# Designing an antibody against a DUF2147 protein

The target is a DUF2147 domain-containing protein from Paraburkholderia, possibly shown here as a single domain. Its site spans several strands and adjoining loops, mixing small residues with charged ones.

Target sequence: MRRFALPFIATLYCATFSISSFAATSPEAIAGVWSCSGVDEHAGKFTEREVIRLVPGYHDAHSASFNATGTIAGDATYSGEGMVTDGIVVANFISTSDQTDHGILMGKIDPGTPIKMKGRYFETQQSKPNRGTETCTRTGD

Starting antibody Fv: VH: EVKLEESGGGLVQPGGSMKLSCAASGFEIEYVQNDWVRQSPEKGLEWVAEIAKASKKGATNYAESVKGRFTISRDDSRSVVYLQMNNLKPEDTGIYYCTGNGLQYWGQGTTLTVSS VL: DIVLTQSPASLAVSLGQRATISCRASESLYKNGFEYLNWFQQKAGQPPKFLIYAGTPPDSGVPARFSGSGSGTDFSLIIHPVEEDDTAVYFCQQFKKPPKTFGGGTKLEIK

In silico complex, binder last:
């Protein structure tokens, strides 16, 4: 009864803890097609689609690097690059037709099915700063 | 509470002119692309013209069927988009919709009738 | 110009059943990893209303019974289950390249 039960229990908890860690959303899951909606300080409500592609070989258990393209209905197209680390997304973005139209985004992955992301962005363009929020849902591979 | 309200439609004879206005509220029009789209029973929905947001220098484009006759413009300080239509033809008859942020915001439309 | 051909021109569907509306493009609408096709709903006496991107579920503001599918040149709008409020004309629209073009529309009626 004495001293051998404790090591067995500790080993079991370690294995259980490791299995729970594997249930979290993998950083590679950021790749795919995303449907986004949000509110821009100046433009108002918007919807867009984003495609995120992993940078080959630039990922591990905690992080992934990616490239992204985004399209707003009505013709705006953006490209960007970024990373996700432990569920935190950071990215830059720039208009493909106007390099003075660019910004940064920071967001948080909400794990689940489907995976979601909630973020905030800041743009420096023209003579005025601009900001907004967006909520995205991954809709495809 | 985005709103787009078109005005200026009516009856006009072939060869005549008309100017449509689109009053916008709930967003700043220089930060979005604005379009005009028309609808008729014969042709359905037809894109007419666009004016890019100010960060794209307000570049304009037109459907081939209206090029040289129609001019889209924007007054950012008054939050109004315009469509000047010259040398009107019977085939220009329809309901004219103003749109904002591409085709995401739509007004209720104003009717243009080009008829003798 | 990219031509969009919708079929059928009209259909009548029983309440609770499935409606499928097709849109075929004269060239591929694929660019940069996704399809540049929208769907709009227009009820009588109203302007068109944005409904869905092709190949993606609708945003949270559109009922889940609307879905889009397809790729390249062939696209479908699927409404399942059909409700009374779905009586409208449905349009596909491409924005891959200028000029933006629309399909001819499909009238959906509930039997």
């Amino acid at each position: 009864m004495r001293r051998f039960a404790l090591p067995f229990i500790a080993t079991l908890y370690c294995a259980t803890f490791s299995i729970s860690s594997f249930a979290a959303t993998s950083p590679e899951a950021i790749a795919g097609v995303w449907s986004c909606s949000g509110v821009d300080e100046h433009a108002g409500k918007f919807t867009e689609r984003e495609v995120i592609r992993l940078v080959p070989g630039y990922h591990d258990a905690h992080s992934a690097s990616f490239n992204a393209t985004g399209t707003i209905a009505g013709d705006a197209t953006y490209s960007g690059e970024g990373m996700v680390t432990d569920g935190i997304v950071v990215a830059n973005f720039i208009s493909t037709s106007d390099q003075t139209d660019h910004g940064i985004l920071m967001g948080k992955i909400d794990p689940g099915t489907p995976i979601k992301m909630k973020g905030r962005y800041f743009e420096t363009q023209q003579s005025k700063p601009n900001r907004g929020t967006e909520t995205c849902t991954r809709t495809g591979d | 509470e985005v709103k787009l309200e078109e005005s200026g439609g009516g009856l006009v004879q072939p060869g005549g002119s008309m100017k449509l206005s689109c009053a916008a509220s709930g967003f700043e029009i220089e930060y979005v692309q604005n379009d005009w789209v028309r609808q008729s029973p014969e042709k359905g929905l037809e894109w007419v013209a666009e004016i890019a947001k100010a960060s794209k220098k307000g570049a304009t484009n037109y459907a081939e069927s209206v090029k040289g006759r129609f001019t889209i413009s924007r007054d950012d300080s008054r939050s109004v988009v315009y469509l000047q239509m010259n040398n009107l033809k019977p085939e220009d008859t329809g309901i004219y919709y103003c749109t904002g942020n591409g085709l995401q915001y739509w007004g209720q439309g104003t009717t243009l009738t080009v008829s003798s | 110009d990219i031509v969009l051909t919708q079929s059928p021109a009209s259909l009548a569907v029983s309440l609770g059943q499935r409606a499928t509306i097709s849109c075929r493009a004269s060239e591929s609408l694929y660019k940069n990893g996704f399809e540049y096709l929208n769907w709009f709903q227009q009820k009588a006496g109203q302007p068109p209303k944005f409904l869905i991107y092709a190949g993606t579920p609708p945003d949270s503001g559109v009922p889940a019974r609307f879905s889009g599918s397809g790729s390249g040149t062939d696209f479908s709008l699927i409404i399942h289950p059909v409700e009374e409020d779905d009586t409208a004309v449905y349009f596909c629209q491409q924005f891959k390249k200028p000029p933006k073009t629309f399909g001819g529309g499909t009238k959906l009626e509930i039997k």

All structures and changes in binding described here are computed, not measured. Numbering is sequential along each chain. Antibody residues are marked VH or VL, and all others belong to the target.

## Mutant 1

What do VH glutamate 28 to leucine, VL tyrosine 36 to serine, VL tyrosine 53 to glutamine and VL aspartate 59 to leucine do to affinity?

Prediction: They lower it sharply from the start.

Originally, VH Glu28 hydrogen-bonds to target His42 and VL Tyr36 to Thr71, while VL Tyr53 lies against Glu48, Arg49 and Ala73. The mutant cannot be placed reliably, so its contacts are unknown.

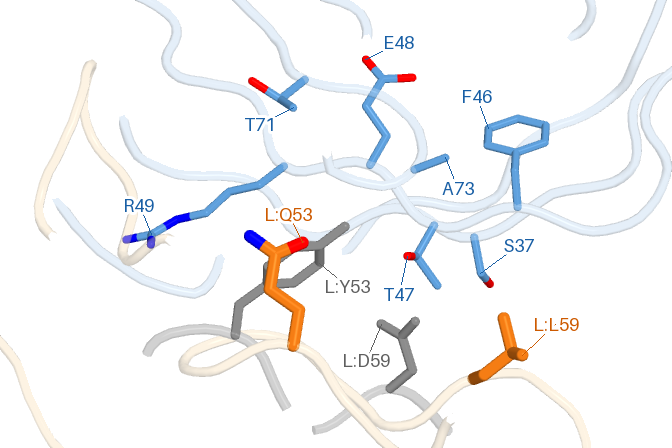
VL tyrosine 53 to glutamine and aspartate 59 to leucine, old side chains gray and new orange, with target Glu48, Arg49 and Ala73 in blue. Throughout, dashed lines are the polar contacts of just the one model drawn; the discussion ignores those that don't recur across predictions.

## Mutant 2

What is the impact of VH asparagine 101 to histidine and VL lysine 97 to arginine?

Prediction: Binding strength increases, making this the current lead.

VH His101 trades a hydrogen bond to target Lys45's backbone for one to Ala43's, and also rests against Ala43. Its flat, polar ring may suit this small-residue loop. VL 97 makes no lasting contact either way, though neither mutation is tested alone.

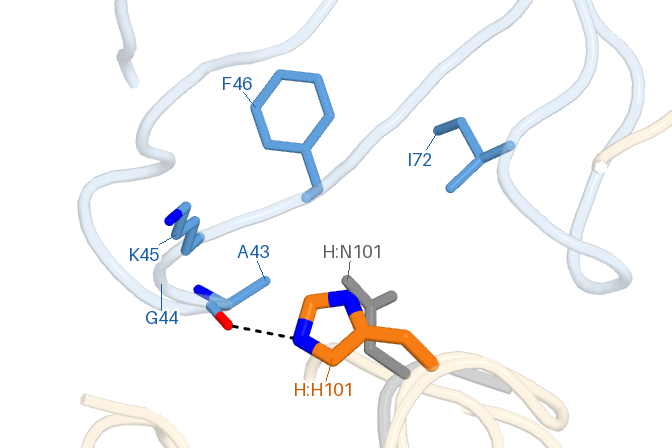
VH asparagine 101 to histidine, with target Ala43, Gly44 and Lys45.

## Mutant 3

Assume VH glutamate 28 to glycine and VL proline 57 to alanine are introduced. Does binding drop?

Prediction: Yes, steeply.

VH Gly28 keeps the backbone hydrogen bond with target His42 but loses the side-chain bond and packing. That loss may outweigh the new contact between VL Ala57 and Arg49.

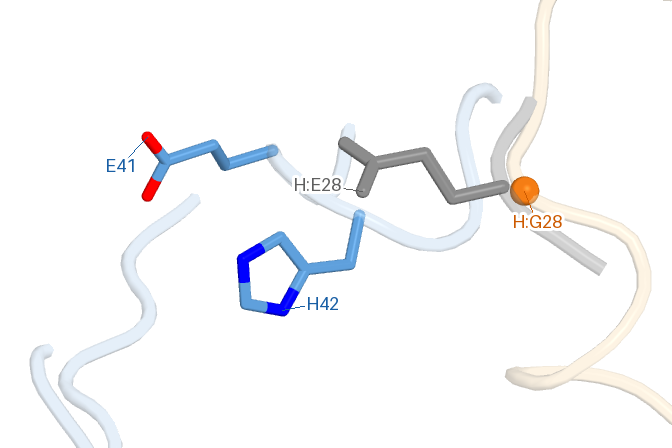
VH glutamate 28 to glycine, with target Glu41 and His42.

## Mutant 4

What do VH glycine 102 to tyrosine and VL phenylalanine 34 to tyrosine do to affinity?

Prediction: They lower it.

VH Tyr102 gains packing against target Ile72 and Ala73. However, VL Tyr34 loses Glu50, Thr69 and Gly70, and VH His101 stops resting on Ala43. The added bulk may disturb the fit.

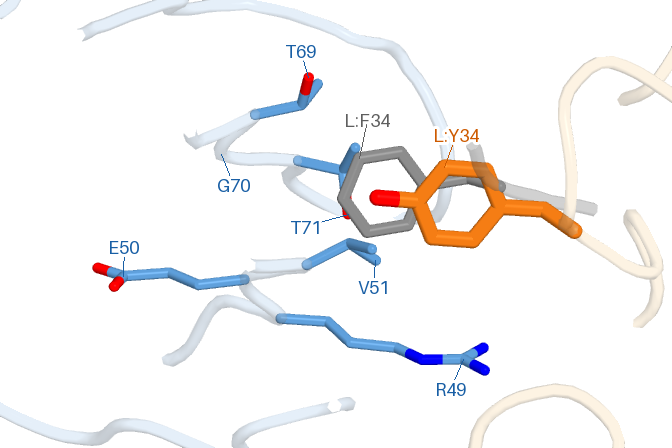
VL phenylalanine 34 to tyrosine, with target Arg49, Val51 and Thr71.

## Mutant 5

What is the impact of VH glycine 26 to serine, VH leucine 103 to phenylalanine, VL proline 57 to aspartate and VL aspartate 59 to asparagine?

Prediction: Binding strength decreases.

All four original residues only graze the target. VL Asp57 adds a salt bridge to Arg49, and VH Phe103 a backbone hydrogen bond with Ala73. These gains leave the decline unexplained.

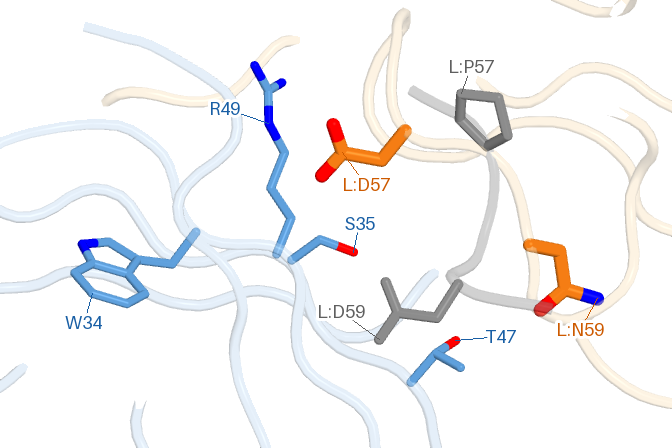
VL aspartate 59 to asparagine and proline 57 to aspartate, with target Thr47 and Arg49 and the old binder overlaid on the new pose.

## Mutant 6

With VH tyrosine 105 to phenylalanine, VL threonine 56 to serine, VL proline 57 to alanine and VL phenylalanine 95 to arginine, does binding drop?

Prediction: No, it rises, and this becomes the current lead.

VL Arg95 keeps the contact with target Gly74 and adds hydrogen bonds to Thr71 and the Asp75 backbone, plausibly suiting this acidic spot. At Arg49, VL Ser56 replaces packing with a hydrogen bond, and VL Ala57 adds packing. VH Phe105 gives up a bond to Lys45's backbone. No single mutation can be credited.

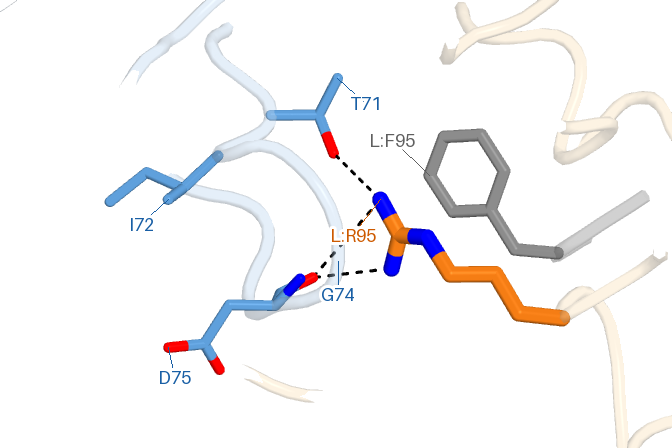
VL phenylalanine 95 to arginine, with target Thr71, Gly74 and Asp75.

## Mutant 7

What do VH alanine 54 to isoleucine and VL phenylalanine 34 to valine do to affinity?

Prediction: Nothing meaningful; affinity holds steady.

VH Ile54 only brushes target Gln126. VL Val34 loses the ring's broad coverage of the strands, so the contacts do not explain this tolerance.

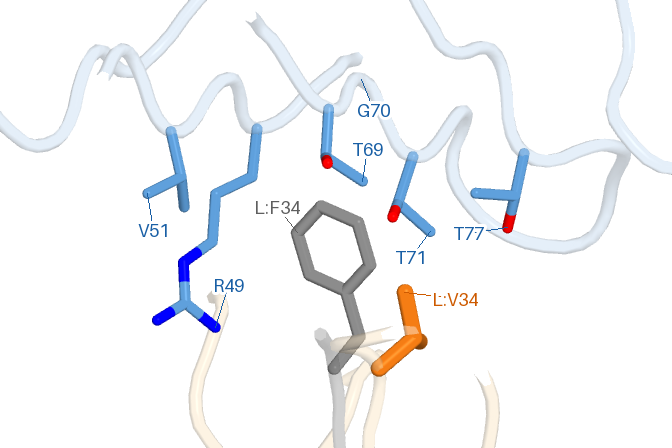
VL phenylalanine 34 to valine, with target Thr69, Thr71 and Thr77.

## Mutant 8

What is the impact of VH glutamate 28 to glycine and VL phenylalanine 34 to valine?

Prediction: Binding strength decreases.

Strand coverage shrinks again, while VH 28 loses its side-chain hold on target His42 and VH His101 its packing against Ala43. Comparison with mutant 7 suggests the glycine contributes to the decline.

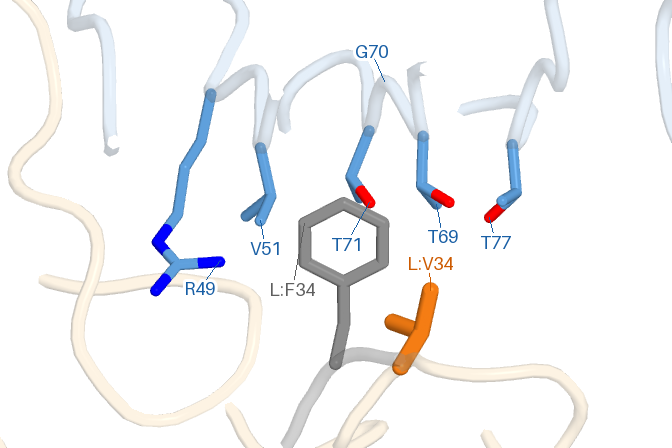
VL phenylalanine 34 to valine, with target Arg49, Val51 and Thr71.

## Mutant 9

Assume VH alanine 54 to methionine, VL tyrosine 53 to arginine, VL serine 56 to glycine and VL alanine 57 to tyrosine. Does binding drop?

Prediction: Yes, greatly.

In the current lead, all three VL residues touch target Arg49. Charge repulsion or crowding there is plausible, but the mutant yields no dependable structure to check.

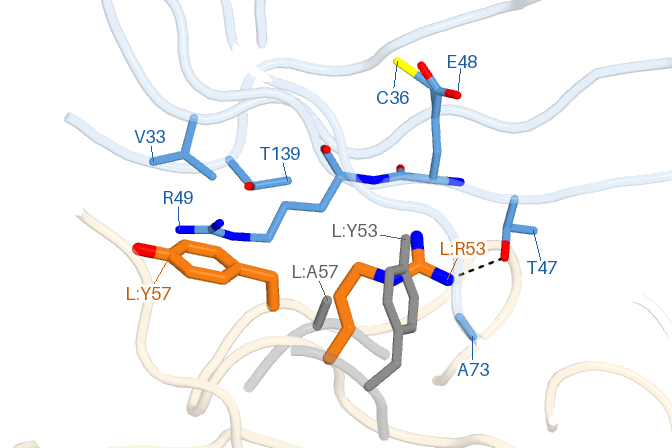
VL tyrosine 53 to arginine and alanine 57 to tyrosine, with target Glu48, Arg49 and Ala73.

## Mutant 10

What do VH glutamine 104 to valine and VL glutamate 35 to asparagine do to affinity?

Prediction: They raise it, and this becomes the current lead.

VH Gln104 only skims target Ala73, whereas valine settles against it, a nonpolar match. VH Lys53 also gains a salt bridge to Asp75. VL 35 has no stable contact before or after, although removing its charge could matter.

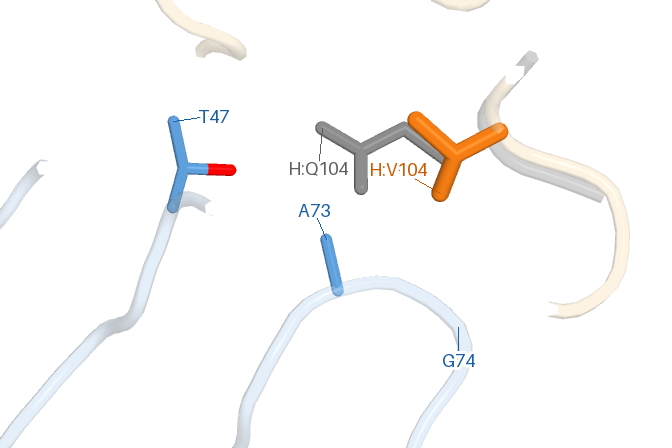
VH glutamine 104 to valine, with target Thr47, Ala73 and Gly74.

## Mutant 11

What is the impact of VH glutamate 28 to glycine, VH histidine 101 to methionine, VL asparagine 32 to aspartate and VL phenylalanine 34 to valine?

Prediction: Binding strength decreases sharply.

VH Met101 leaves target Ala43 for Phe46, VH Gly28 holds His42 by backbone alone, and VL Val34 retains only Thr71. VL 32 remains marginal. The losses probably compound.

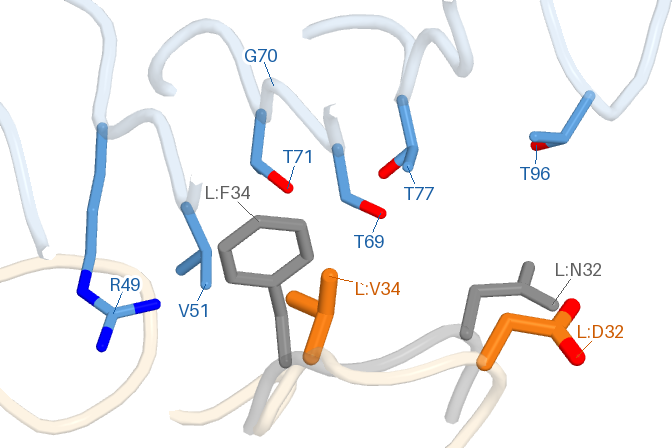
VL phenylalanine 34 to valine and asparagine 32 to aspartate, with target Thr69, Thr71 and Thr96.

## Mutant 12

With VH glutamate 28 to glycine and VL arginine 95 to lysine, does binding drop?

Prediction: Yes, it drops.

VL Lys95 still bonds to target Asp75's backbone but leaves Gly74. VH 28 loses its side-chain contacts with His42 and VH His101 its packing on Ala43, perhaps loosening the hold on that loop.

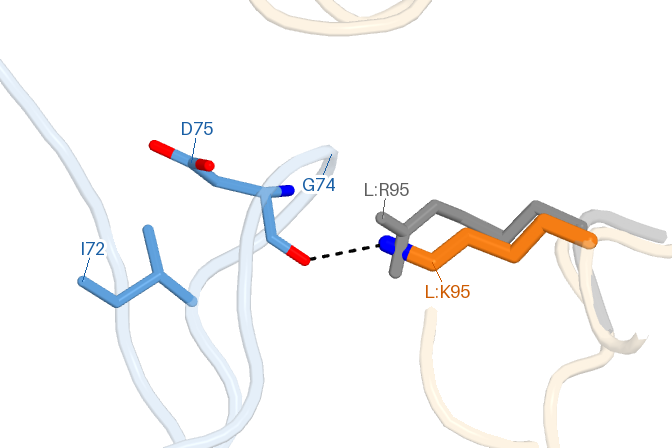
VL arginine 95 to lysine, with target Ile72, Gly74 and Asp75.

## Mutant 13

What do VH glutamate 28 to glycine and VH leucine 103 to phenylalanine do to affinity?

Prediction: It stays about the same.

VH Gly28 again keeps just the backbone bond to target His42, and neither residue at VH 103 makes steady contact. New contacts from VL Asn32 to Thr96 and VL Tyr53 to Thr71 may compensate.

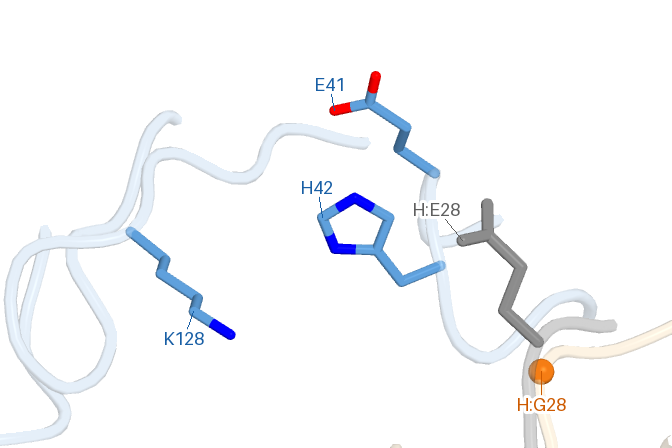
VH glutamate 28 to glycine, with target Glu41, His42 and Lys128.

## Mutant 14

What is the impact of VH glutamate 28 to leucine, VH tyrosine 31 to phenylalanine, VL tyrosine 36 to glutamine and VL arginine 95 to lysine?

Prediction: Binding strength is essentially unaffected.

VH Leu28 loses a hydrogen bond to target His42 but preserves packing, and VH Phe31 additionally reaches Lys128. This may offset VL Gln36 losing the bond to Thr77 and VL Lys95 leaving Gly74.

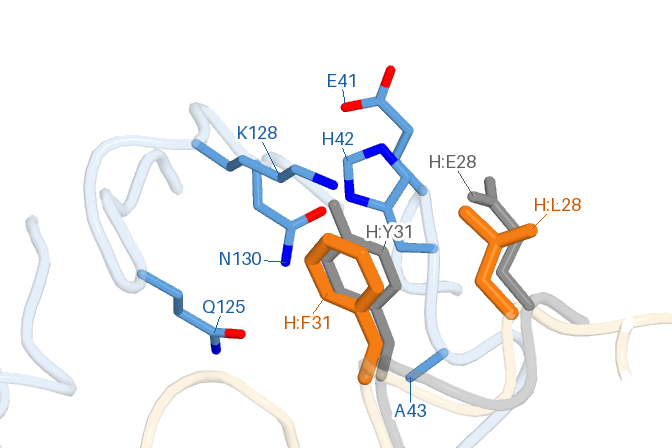
VH tyrosine 31 to phenylalanine and glutamate 28 to leucine, with target His42, Ala43 and Lys128.

## Mutant 15

Assume VH alanine 54 to isoleucine and VL proline 58 to leucine. Does binding drop?

Prediction: No, it stays roughly level.

VH Ile54 gains a faint contact with target Gln126, and VL Leu58 loses one with Arg49. Both positions appear peripheral.

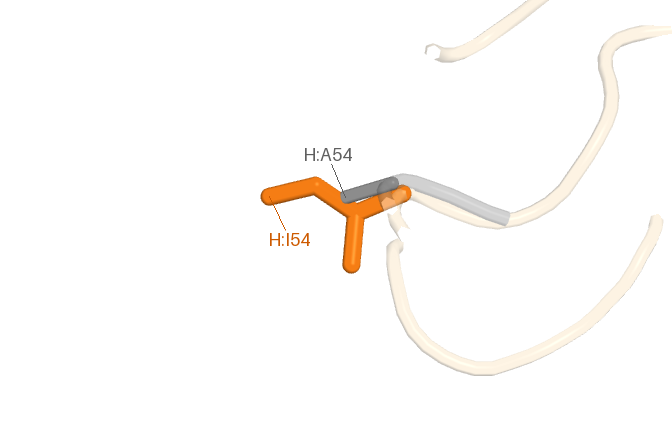
VH alanine 54 to isoleucine, with no target residue near enough to draw.

## What this target wants

Mutant 10 is the best design, carrying the mutations of mutants 2, 6 and 10. It is predicted to bind far better than the start, with a confidently modelled interface.

Final sequence: VH: EVKLEESGGGLVQPGGSMKLSCAASGFEIEYVQNDWVRQSPEKGLEWVAEIAKASKKGATNYAESVKGRFTISRDDSRSVVYLQMNNLKPEDTGIYYCTGHGLVFWGQGTTLTVSS VL: DIVLTQSPASLAVSLGQRATISCRASESLYKNGFNYLNWFQQKAGQPPKFLIYAGSAPDSGVPARFSGSGSGTDFSLIIHPVEEDDTAVYFCQQRKRPPKTFGGGTKLEIK

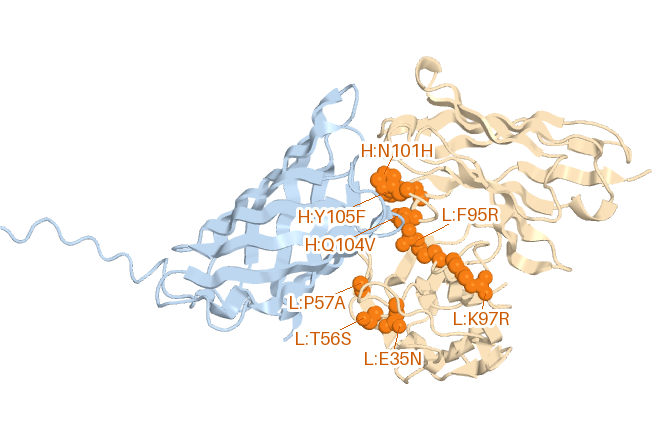
The whole final complex, target pale blue and binder pale orange, with side chains that differ from the start as orange spheres.

At target His42 and Ala43, the predictions favor packing from VH Phe27, Tyr31 and Val32, plus side chains that both pack and hydrogen-bond, as VH Glu28 and His101 do.

Along the strands, they favor aromatic VL Phe34 and Tyr53, small VL Ser56 and Ala57 beside Arg49, and hydrogen bonds from VL Tyr36 to Thr77 and VL Asp59 to Thr47. Target Ala73 suits nonpolar VH Val104 and VL Phe50, while Asp75 suits positive VH Lys53 and VL Arg95.

The cautions come from combined mutations. Glycine at VH 28 usually accompanies weaker predicted binding, and no replacement of VL Phe34 accompanies a gain. Above all, the predictions favor keeping VL Tyr53, since both mutants that replace it fare far worse.